The binder covered a patch of the bacterial ribonuclease VapC formed by two helical stretches, their adjoining loops and the edge of a strand. The patch was largely hydrophobic, with polar and charged side chains along its border.

Target sequence: MNGDFIWDTNIVIALFKNDEKVISKLKKANQICLPSIVLGELYYGANNSIKKVENTLKINTLANVVNVLHCDKETASFYGAIKYNLKKAGTPIPENDIWIAAVAMQKGLTLVSRDRHFESIPGLSLESW

Starting sequence of the 63-residue minibinder: SEERREEYKRMIKVVDELIDFVMRLMKKYGGKPGWLKDPLDDALFILAILYLRLRKKVVEEEE

A model of the two together, with the target as the first chain:
Amino acid sequence: MNGDFIWDTNIVIALFKNDEKVISKLKKANQICLPSIVLGELYYGANNSIKKVENTLKINTLANVVNVLHCDKETASFYGAIKYNLKKAGTPIPENDIWIAAVAMQKGLTLVSRDRHFESIPGLSLESW
Amino acid sequence: SEERREEYKRMIKVVDELIDFVMRLMKKYGGKPGWLKDPLDDALFILAILYLRLRKKVVEEEE
């Protein structure tokens, strides 16, 4: 849906760094969604950070103001098809990226990411901010 | 309610202007670390979160 976005981890990190492009683009968005898989990656990063408490607070604060999306059995069906096609094409990507793409496609959302791995997934609506 | 939704939209306009103002200050003073960088960074993040929260409230009032 136009203006309905789902964010990859690198976009959240850019927001935490006050990236001008991300902030400008989010003001034009209708809805921002966040896969729980991305939250998992963010919490793992916070645990590795010297600013663990501060970063955990930022993650919690963001999660309270966006729509957090979970995986279900329909997501798993998208995941299976995506992974099969990537293997067939010889273009494997990290497992978490497949799940993120699966949520995006299941929900009809535009994935926002700076990672070019997602370009290997046909039919995925993708933007870079 | 429509009245509540319009109030959130007015607040969004104010927050939008504050974000633009802070981003201009960051551009002007971004090369001067220490005295303004940390407060401006904090302000911009808080304003972005407030913007997202207000947008969510507008959507909730449309339902």

All structures and effects were computed, and none was measured by experiment. In the starting model, the binder's first helix faced target Glu20 and Lys27, while its second lay across the hydrophobic surface from target Phe16 and Asn18 to Leu26 and Val65. Each mutant was made from, and compared with, the best design at that point, termed the template.

Per the model, binding after L52M/R53K moved neither up nor down. Binder Leu52 had rested against target Leu26, Ile32 and Val65, whereas methionine reached Leu62 and Val65. Lysine at position 53 kept the arginine's contact with Val65. Both mutations preserved the character of the side chain, which may explain the tolerance. The starting design remained the template.

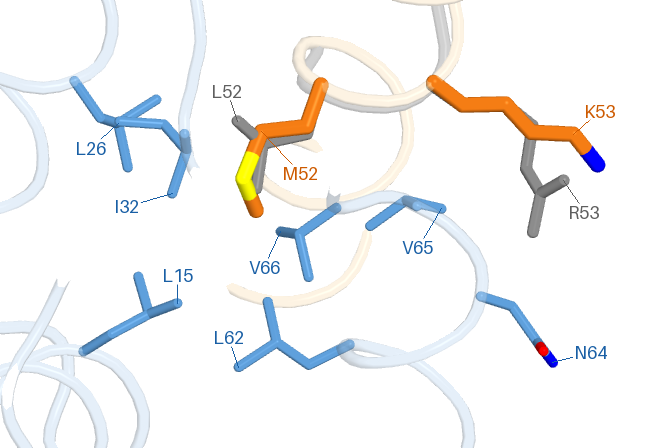
L52M/R53K near target Leu26, Ile32, Leu62 and Val65, with old side chains in gray, new ones in orange and target residues in blue. The close-ups each come from a single predicted structure, whose polar contacts are dashed; a bond that most other predictions lack is treated as absent in the text.

A48T was a predicted improvement on the template. Binder Ala48 had only grazed target Leu15, but the larger threonine packed against Leu26, probably filling space that alanine left open. Farther along the helix, binder Arg55 and Lys56 gained hydrogen bonds to the backbone of target Leu26 and Asn64, respectively. This mutant became the template.

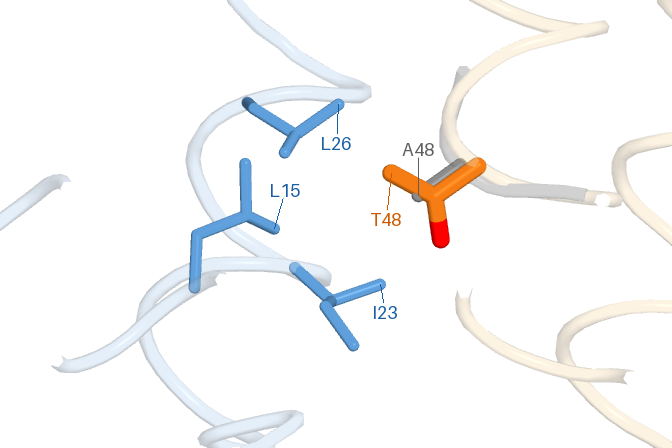
A48T with target Leu15, Ile23 and Leu26.

The D20K form was predicted to grip the target just as tightly as the template. Binder Asp20 had formed a salt bridge with target Lys27, which the new lysine scarcely reached. The bridge thus seemed dispensable, perhaps because binder Asp16 also paired with Lys27. The mutation was not retained.

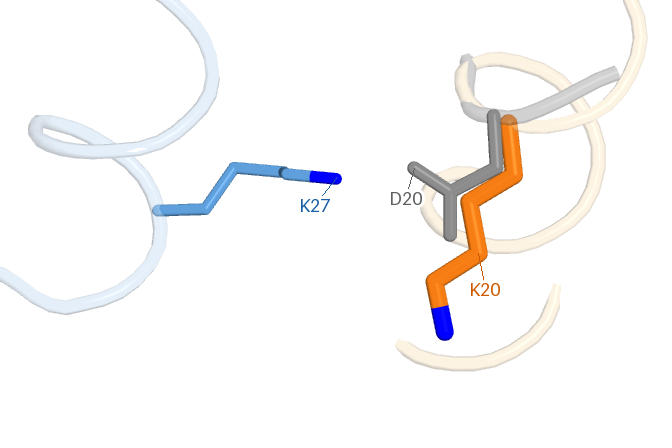
D20K with target Lys27.

The Y51L mutant looked equivalent to the template in the model. Binder Tyr51 had packed against target Leu26 and Lys27 and hydrogen-bonded to the Lys27 backbone, while leucine kept only the Lys27 packing. Binder Arg55 picked up both packing and a backbone hydrogen bond at Lys27, possibly offsetting the loss. The template was unchanged.

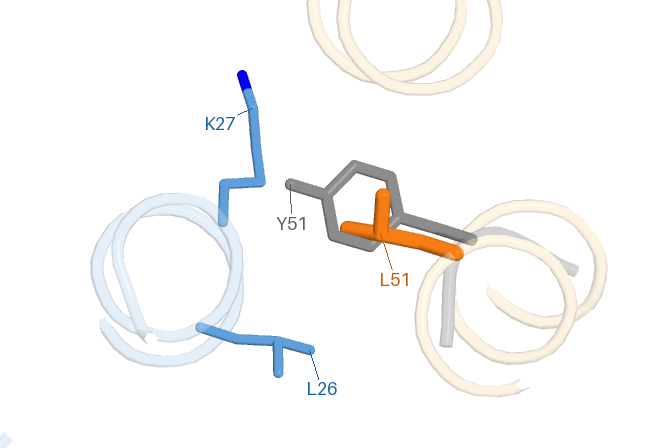
Y51L with target Leu26 and Lys27.

After Y51L/L52F, modelled binding moved downward. Leu51 again contacted only target Lys27. Phe52 kept the leucine's contacts with target Leu26 and Val65 and added Trp7, Ile32, Leu62 and Val66. Since Y51L alone had been neutral, the phenylalanine was the likely cause, at least in this pairing. Its wider reach may have reflected crowding rather than a better fit, and the pair was discarded.

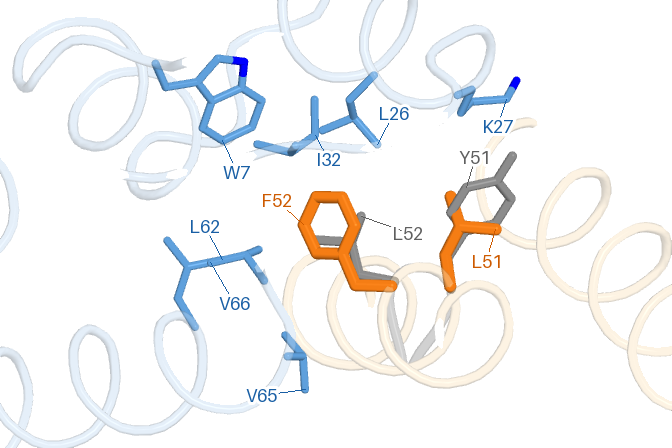
Y51L/L52F with target Trp7, Leu26, Lys27, Ile32, Leu62, Val65 and Val66.

For M26I/R53M, the prediction was essentially no change from the template. Neither methionine nor isoleucine at binder position 26 made a lasting contact with the target. Met53 lay against target Val65 as arginine had, suggesting that this contact needed the hydrocarbon part of the side chain more than its charge. Neither mutation was kept.

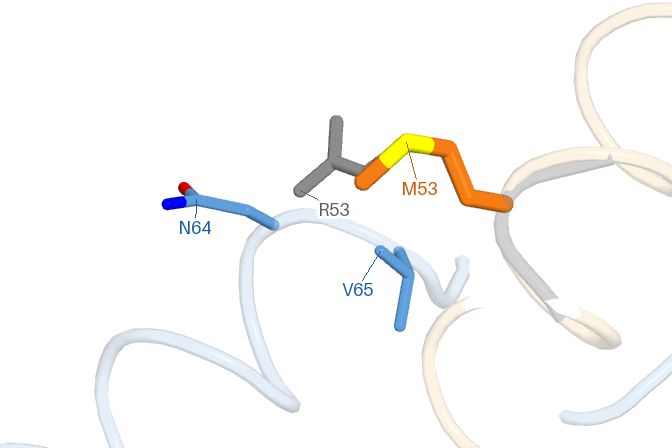
R53M with target Asn64 and Val65.

The L52N form was expected to grip the target far less tightly. Binder Leu52 had sat against target Leu26 and Val65, but with asparagine the model could not place the binder reliably, so no new contacts could be assigned. A polar amide would plausibly pay a high price for shedding water among these nonpolar side chains. Leucine stayed.

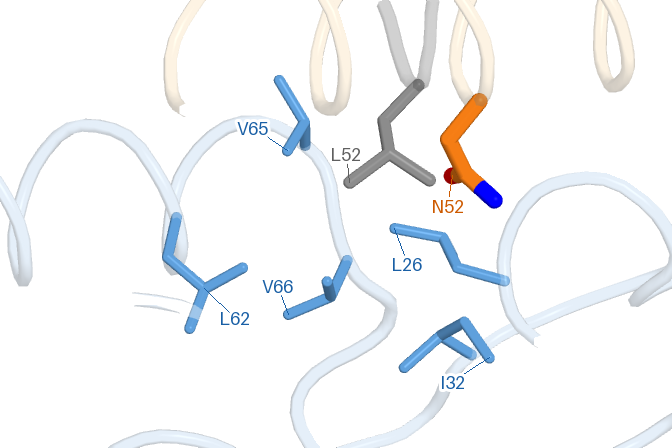
L52N with target Leu26, Ile32, Leu62, Val65 and Val66.

The D20E/K27N mutant appeared level with the template in predicted binding. Glutamate at binder position 20 preserved the salt bridge to target Lys27. The binder's own Lys27 had formed a salt bridge with target Glu20, which asparagine replaced with a hydrogen bond, and binder Ile19 lost its packing against target Lys27. These polar exchanges apparently mattered little and were not carried forward.

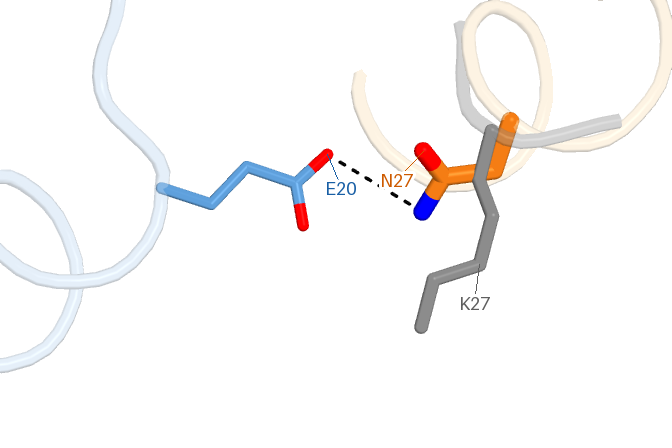
K27N with target Glu20.

Computed binding after K27D neither rose nor fell. The mutation removed the salt bridge to target Glu20 and put a negative charge close to it. The absence of a penalty suggested that this pairing contributed little, perhaps because water screened the charges. The template kept its lysine.

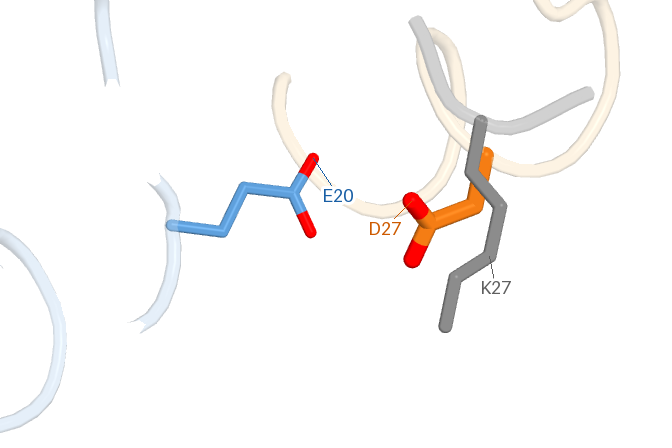
K27D with target Glu20.

D16Y/Y51Q was a predicted regression from the template. Binder Tyr16 packed against target Lys27 but could not make the aspartate's salt bridge. Gln51 only brushed target Leu26 and Lys27, giving up the tyrosine's packing and backbone hydrogen bond. Binder Ile19 also lost contact with Lys27, and Thr48 shifted from target Leu26 to Leu15. Either mutation could have been responsible, and both were dropped.

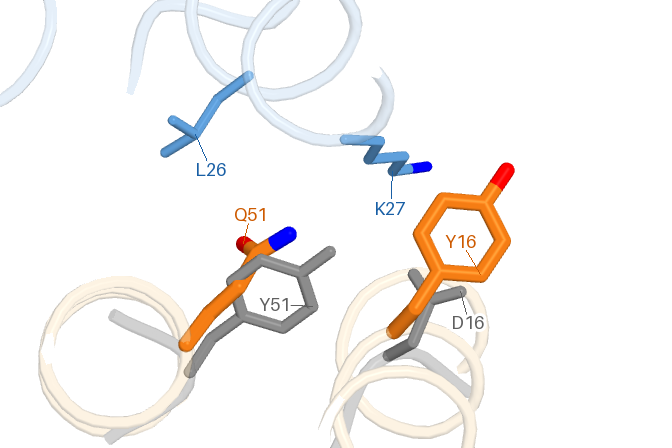
D16Y/Y51Q with target Leu26 and Lys27.

The K56Y form gripped the target less tightly in the model. Binder Lys56 had packed against target Val65 and donated a hydrogen bond to the Asn64 backbone, whereas tyrosine made only marginal contact with Val65. The bond from binder Arg55 to the target Leu26 backbone also disappeared. A flexible chain with a charged tip seemed to suit this site better than a rigid ring, and lysine was retained.

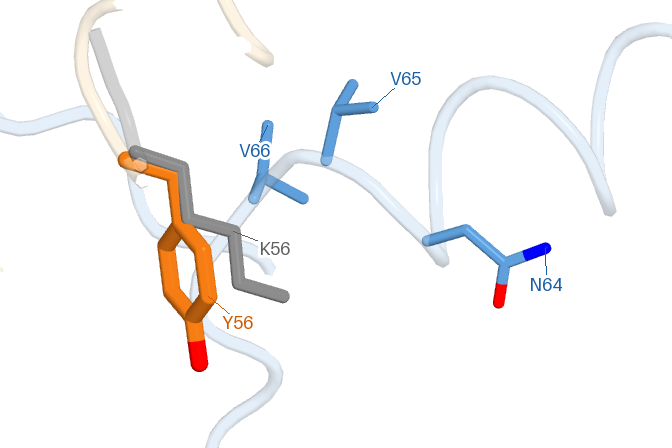
K56Y with target Asn64, Val65 and Val66.

The F45Y/T48Q mutant looked like a large step backward in predicted binding. Binder Tyr45 kept the phenylalanine's contacts with target Phe16 and Lys58 and added a hydrogen bond to the Lys58 backbone. Gln48 left target Leu26 to pack against Ile23 and hydrogen-bond to Asn18. Binder Arg55 exchanged its backbone bonds to target Leu26 and Ala29 for a bond to Asn30, and Ile19 lost its hold on target Lys27. The new polar contacts apparently did not repay these losses, although neither mutation could be singled out. The pair was rejected.

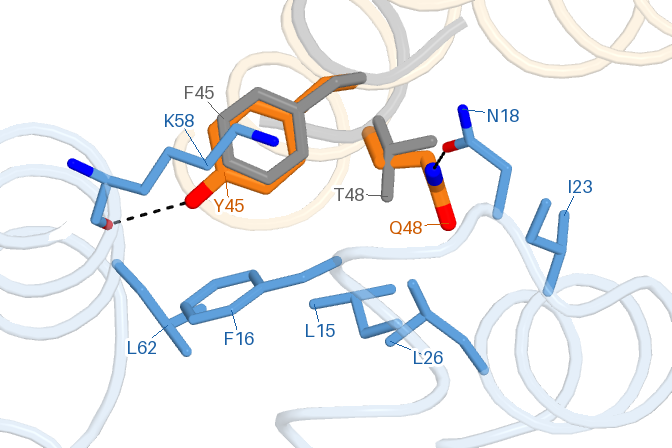
F45Y/T48Q with target Leu15, Phe16, Asn18, Ile23, Leu26 and Lys58.

Per the model, binding after F45W/Y51F moved upward. Binder Trp45 retained target Phe16 and Lys58 and extended to Leu15 and Thr61. Phe51 kept the packing against target Leu26 and Lys27 without the tyrosine's hydrogen bond. Binder Asp16 gained packing against Lys27, and Asp41 an additional hydrogen bond to target Asn18. Broader coverage by the indole ring was a plausible explanation, but neither mutation was tested alone. Both entered the template.

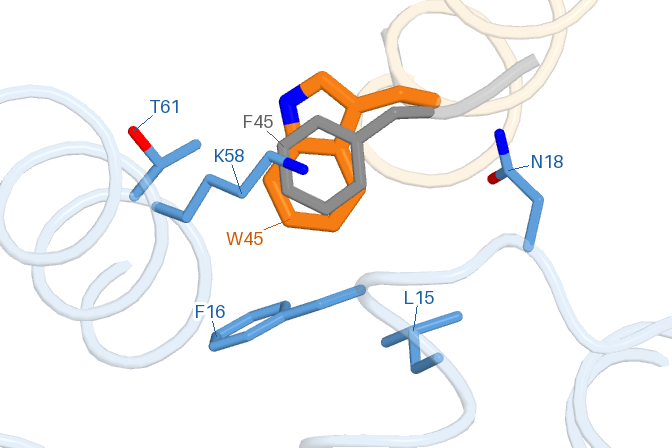
F45W with target Leu15, Phe16, Asn18, Lys58 and Thr61.

For D41Y/L52V, the model indicated a regression from the template. Binder Tyr41 kept the backbone hydrogen bond to target Asn18 but traded the aspartate's other bond for packing. Val52 still touched target Leu26 and Val65, though its shorter side chain may have filled the site less well. Binder Lys56 lost its bond to the target Asn64 backbone, and Asp16 its packing against Lys27. The cost could not be divided between the mutations, and neither was adopted.

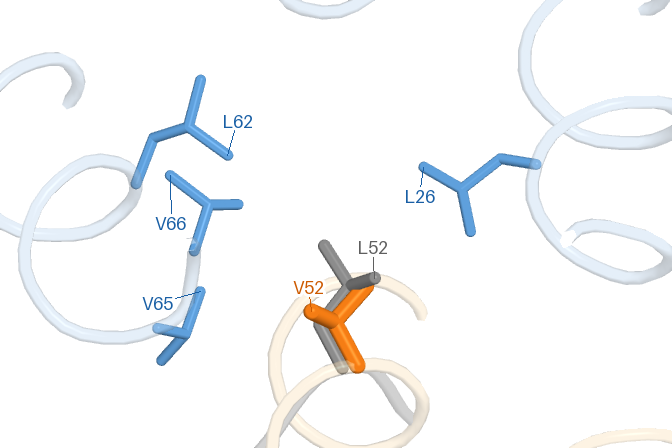
L52V with target Leu26, Leu62, Val65 and Val66.

The R24F/M26R form was predicted to grip the target more tightly. Binder position 24 had no persistent target contact before or after. Arg26, unlike the methionine it replaced, reached target Glu20 and formed a salt bridge, while binder Asp41 lost one of its bonds to target Asn18. The bridge may have helped, but charge at binder position 27 had mattered little to the same glutamate, and an indirect effect of Phe24 was not excluded. This mutant became the template.

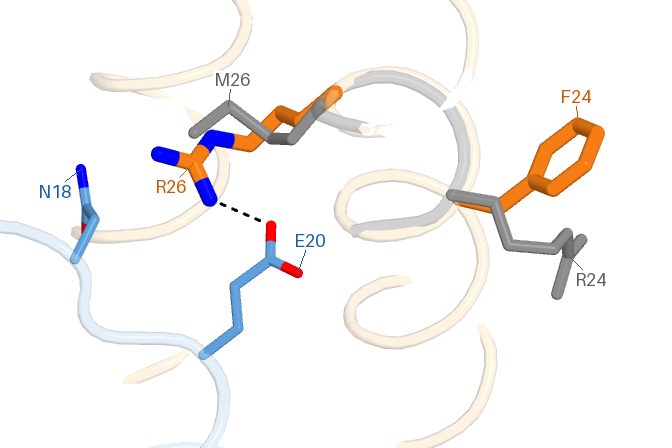
R24F/M26R with target Asn18 and Glu20.

The I19Y mutant looked much worse than the template in the model. Binder Ile19 had packed against target Lys27, and tyrosine reached Ile23 as well. However, binder Leu44 lost its contact with Ile23, Asp16 its packing against Lys27, and Arg26 its salt bridge to target Glu20. The bulky ring appeared to disturb its neighbors, and isoleucine was kept.

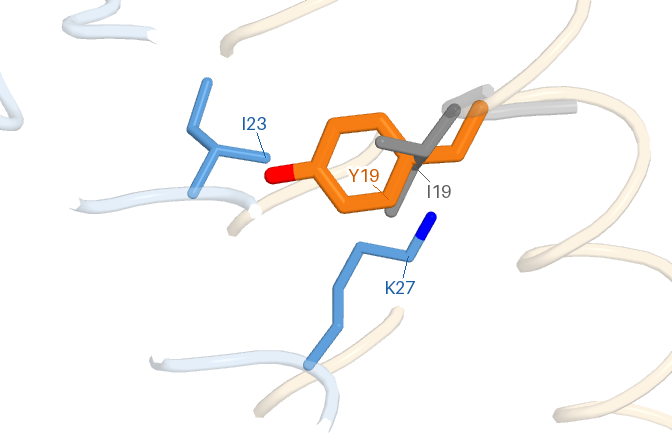
I19Y with target Ile23 and Lys27.

The best design overall carried R24F/M26R/F45W/A48T/Y51F. Its predicted binding was far better than that of the starting design, and its interface was modelled with confidence.

Final sequence: SEERREEYKRMIKVVDELIDFVMFLRKKYGGKPGWLKDPLDDALWILTILFLRLRKKVVEEEE

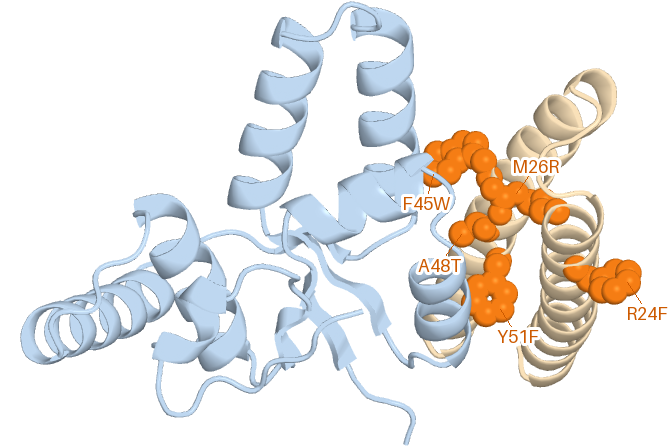
The final complex, with the target in pale blue, the binder in pale orange and the side chains that differ from the start as orange spheres.

The predictions favored a closely fitted, mostly nonpolar face on the binder's second helix. Position 52 called for a medium-sized hydrophobic residue against target Leu26 and Val65, with leucine retained and methionine tolerated. Threonine at position 48, against target Leu26, gave the only gain traceable to a single mutation. Tryptophan at position 45, over target Leu15, Phe16, Lys58 and Thr61, was favored together with phenylalanine at position 51, whose tyrosine hydroxyl appeared unnecessary. Around this core, the best model used Asp41 at target Asn18, a compact Ile19 and an acidic Asp16 at target Lys27, Arg26 at target Glu20, and Arg55 and Lys56 as donors to the target backbone. Binder positions 20, 27 and 53 tolerated changes in charge.

The predictions argued against asparagine at binder position 52 and tyrosine at position 19 or 56. Phenylalanine or valine at 52 and glutamine at 48 or 51 were also disfavored, though only as parts of double mutants. Added contacts were no guarantee of better predicted binding, particularly when they came at the expense of existing ones.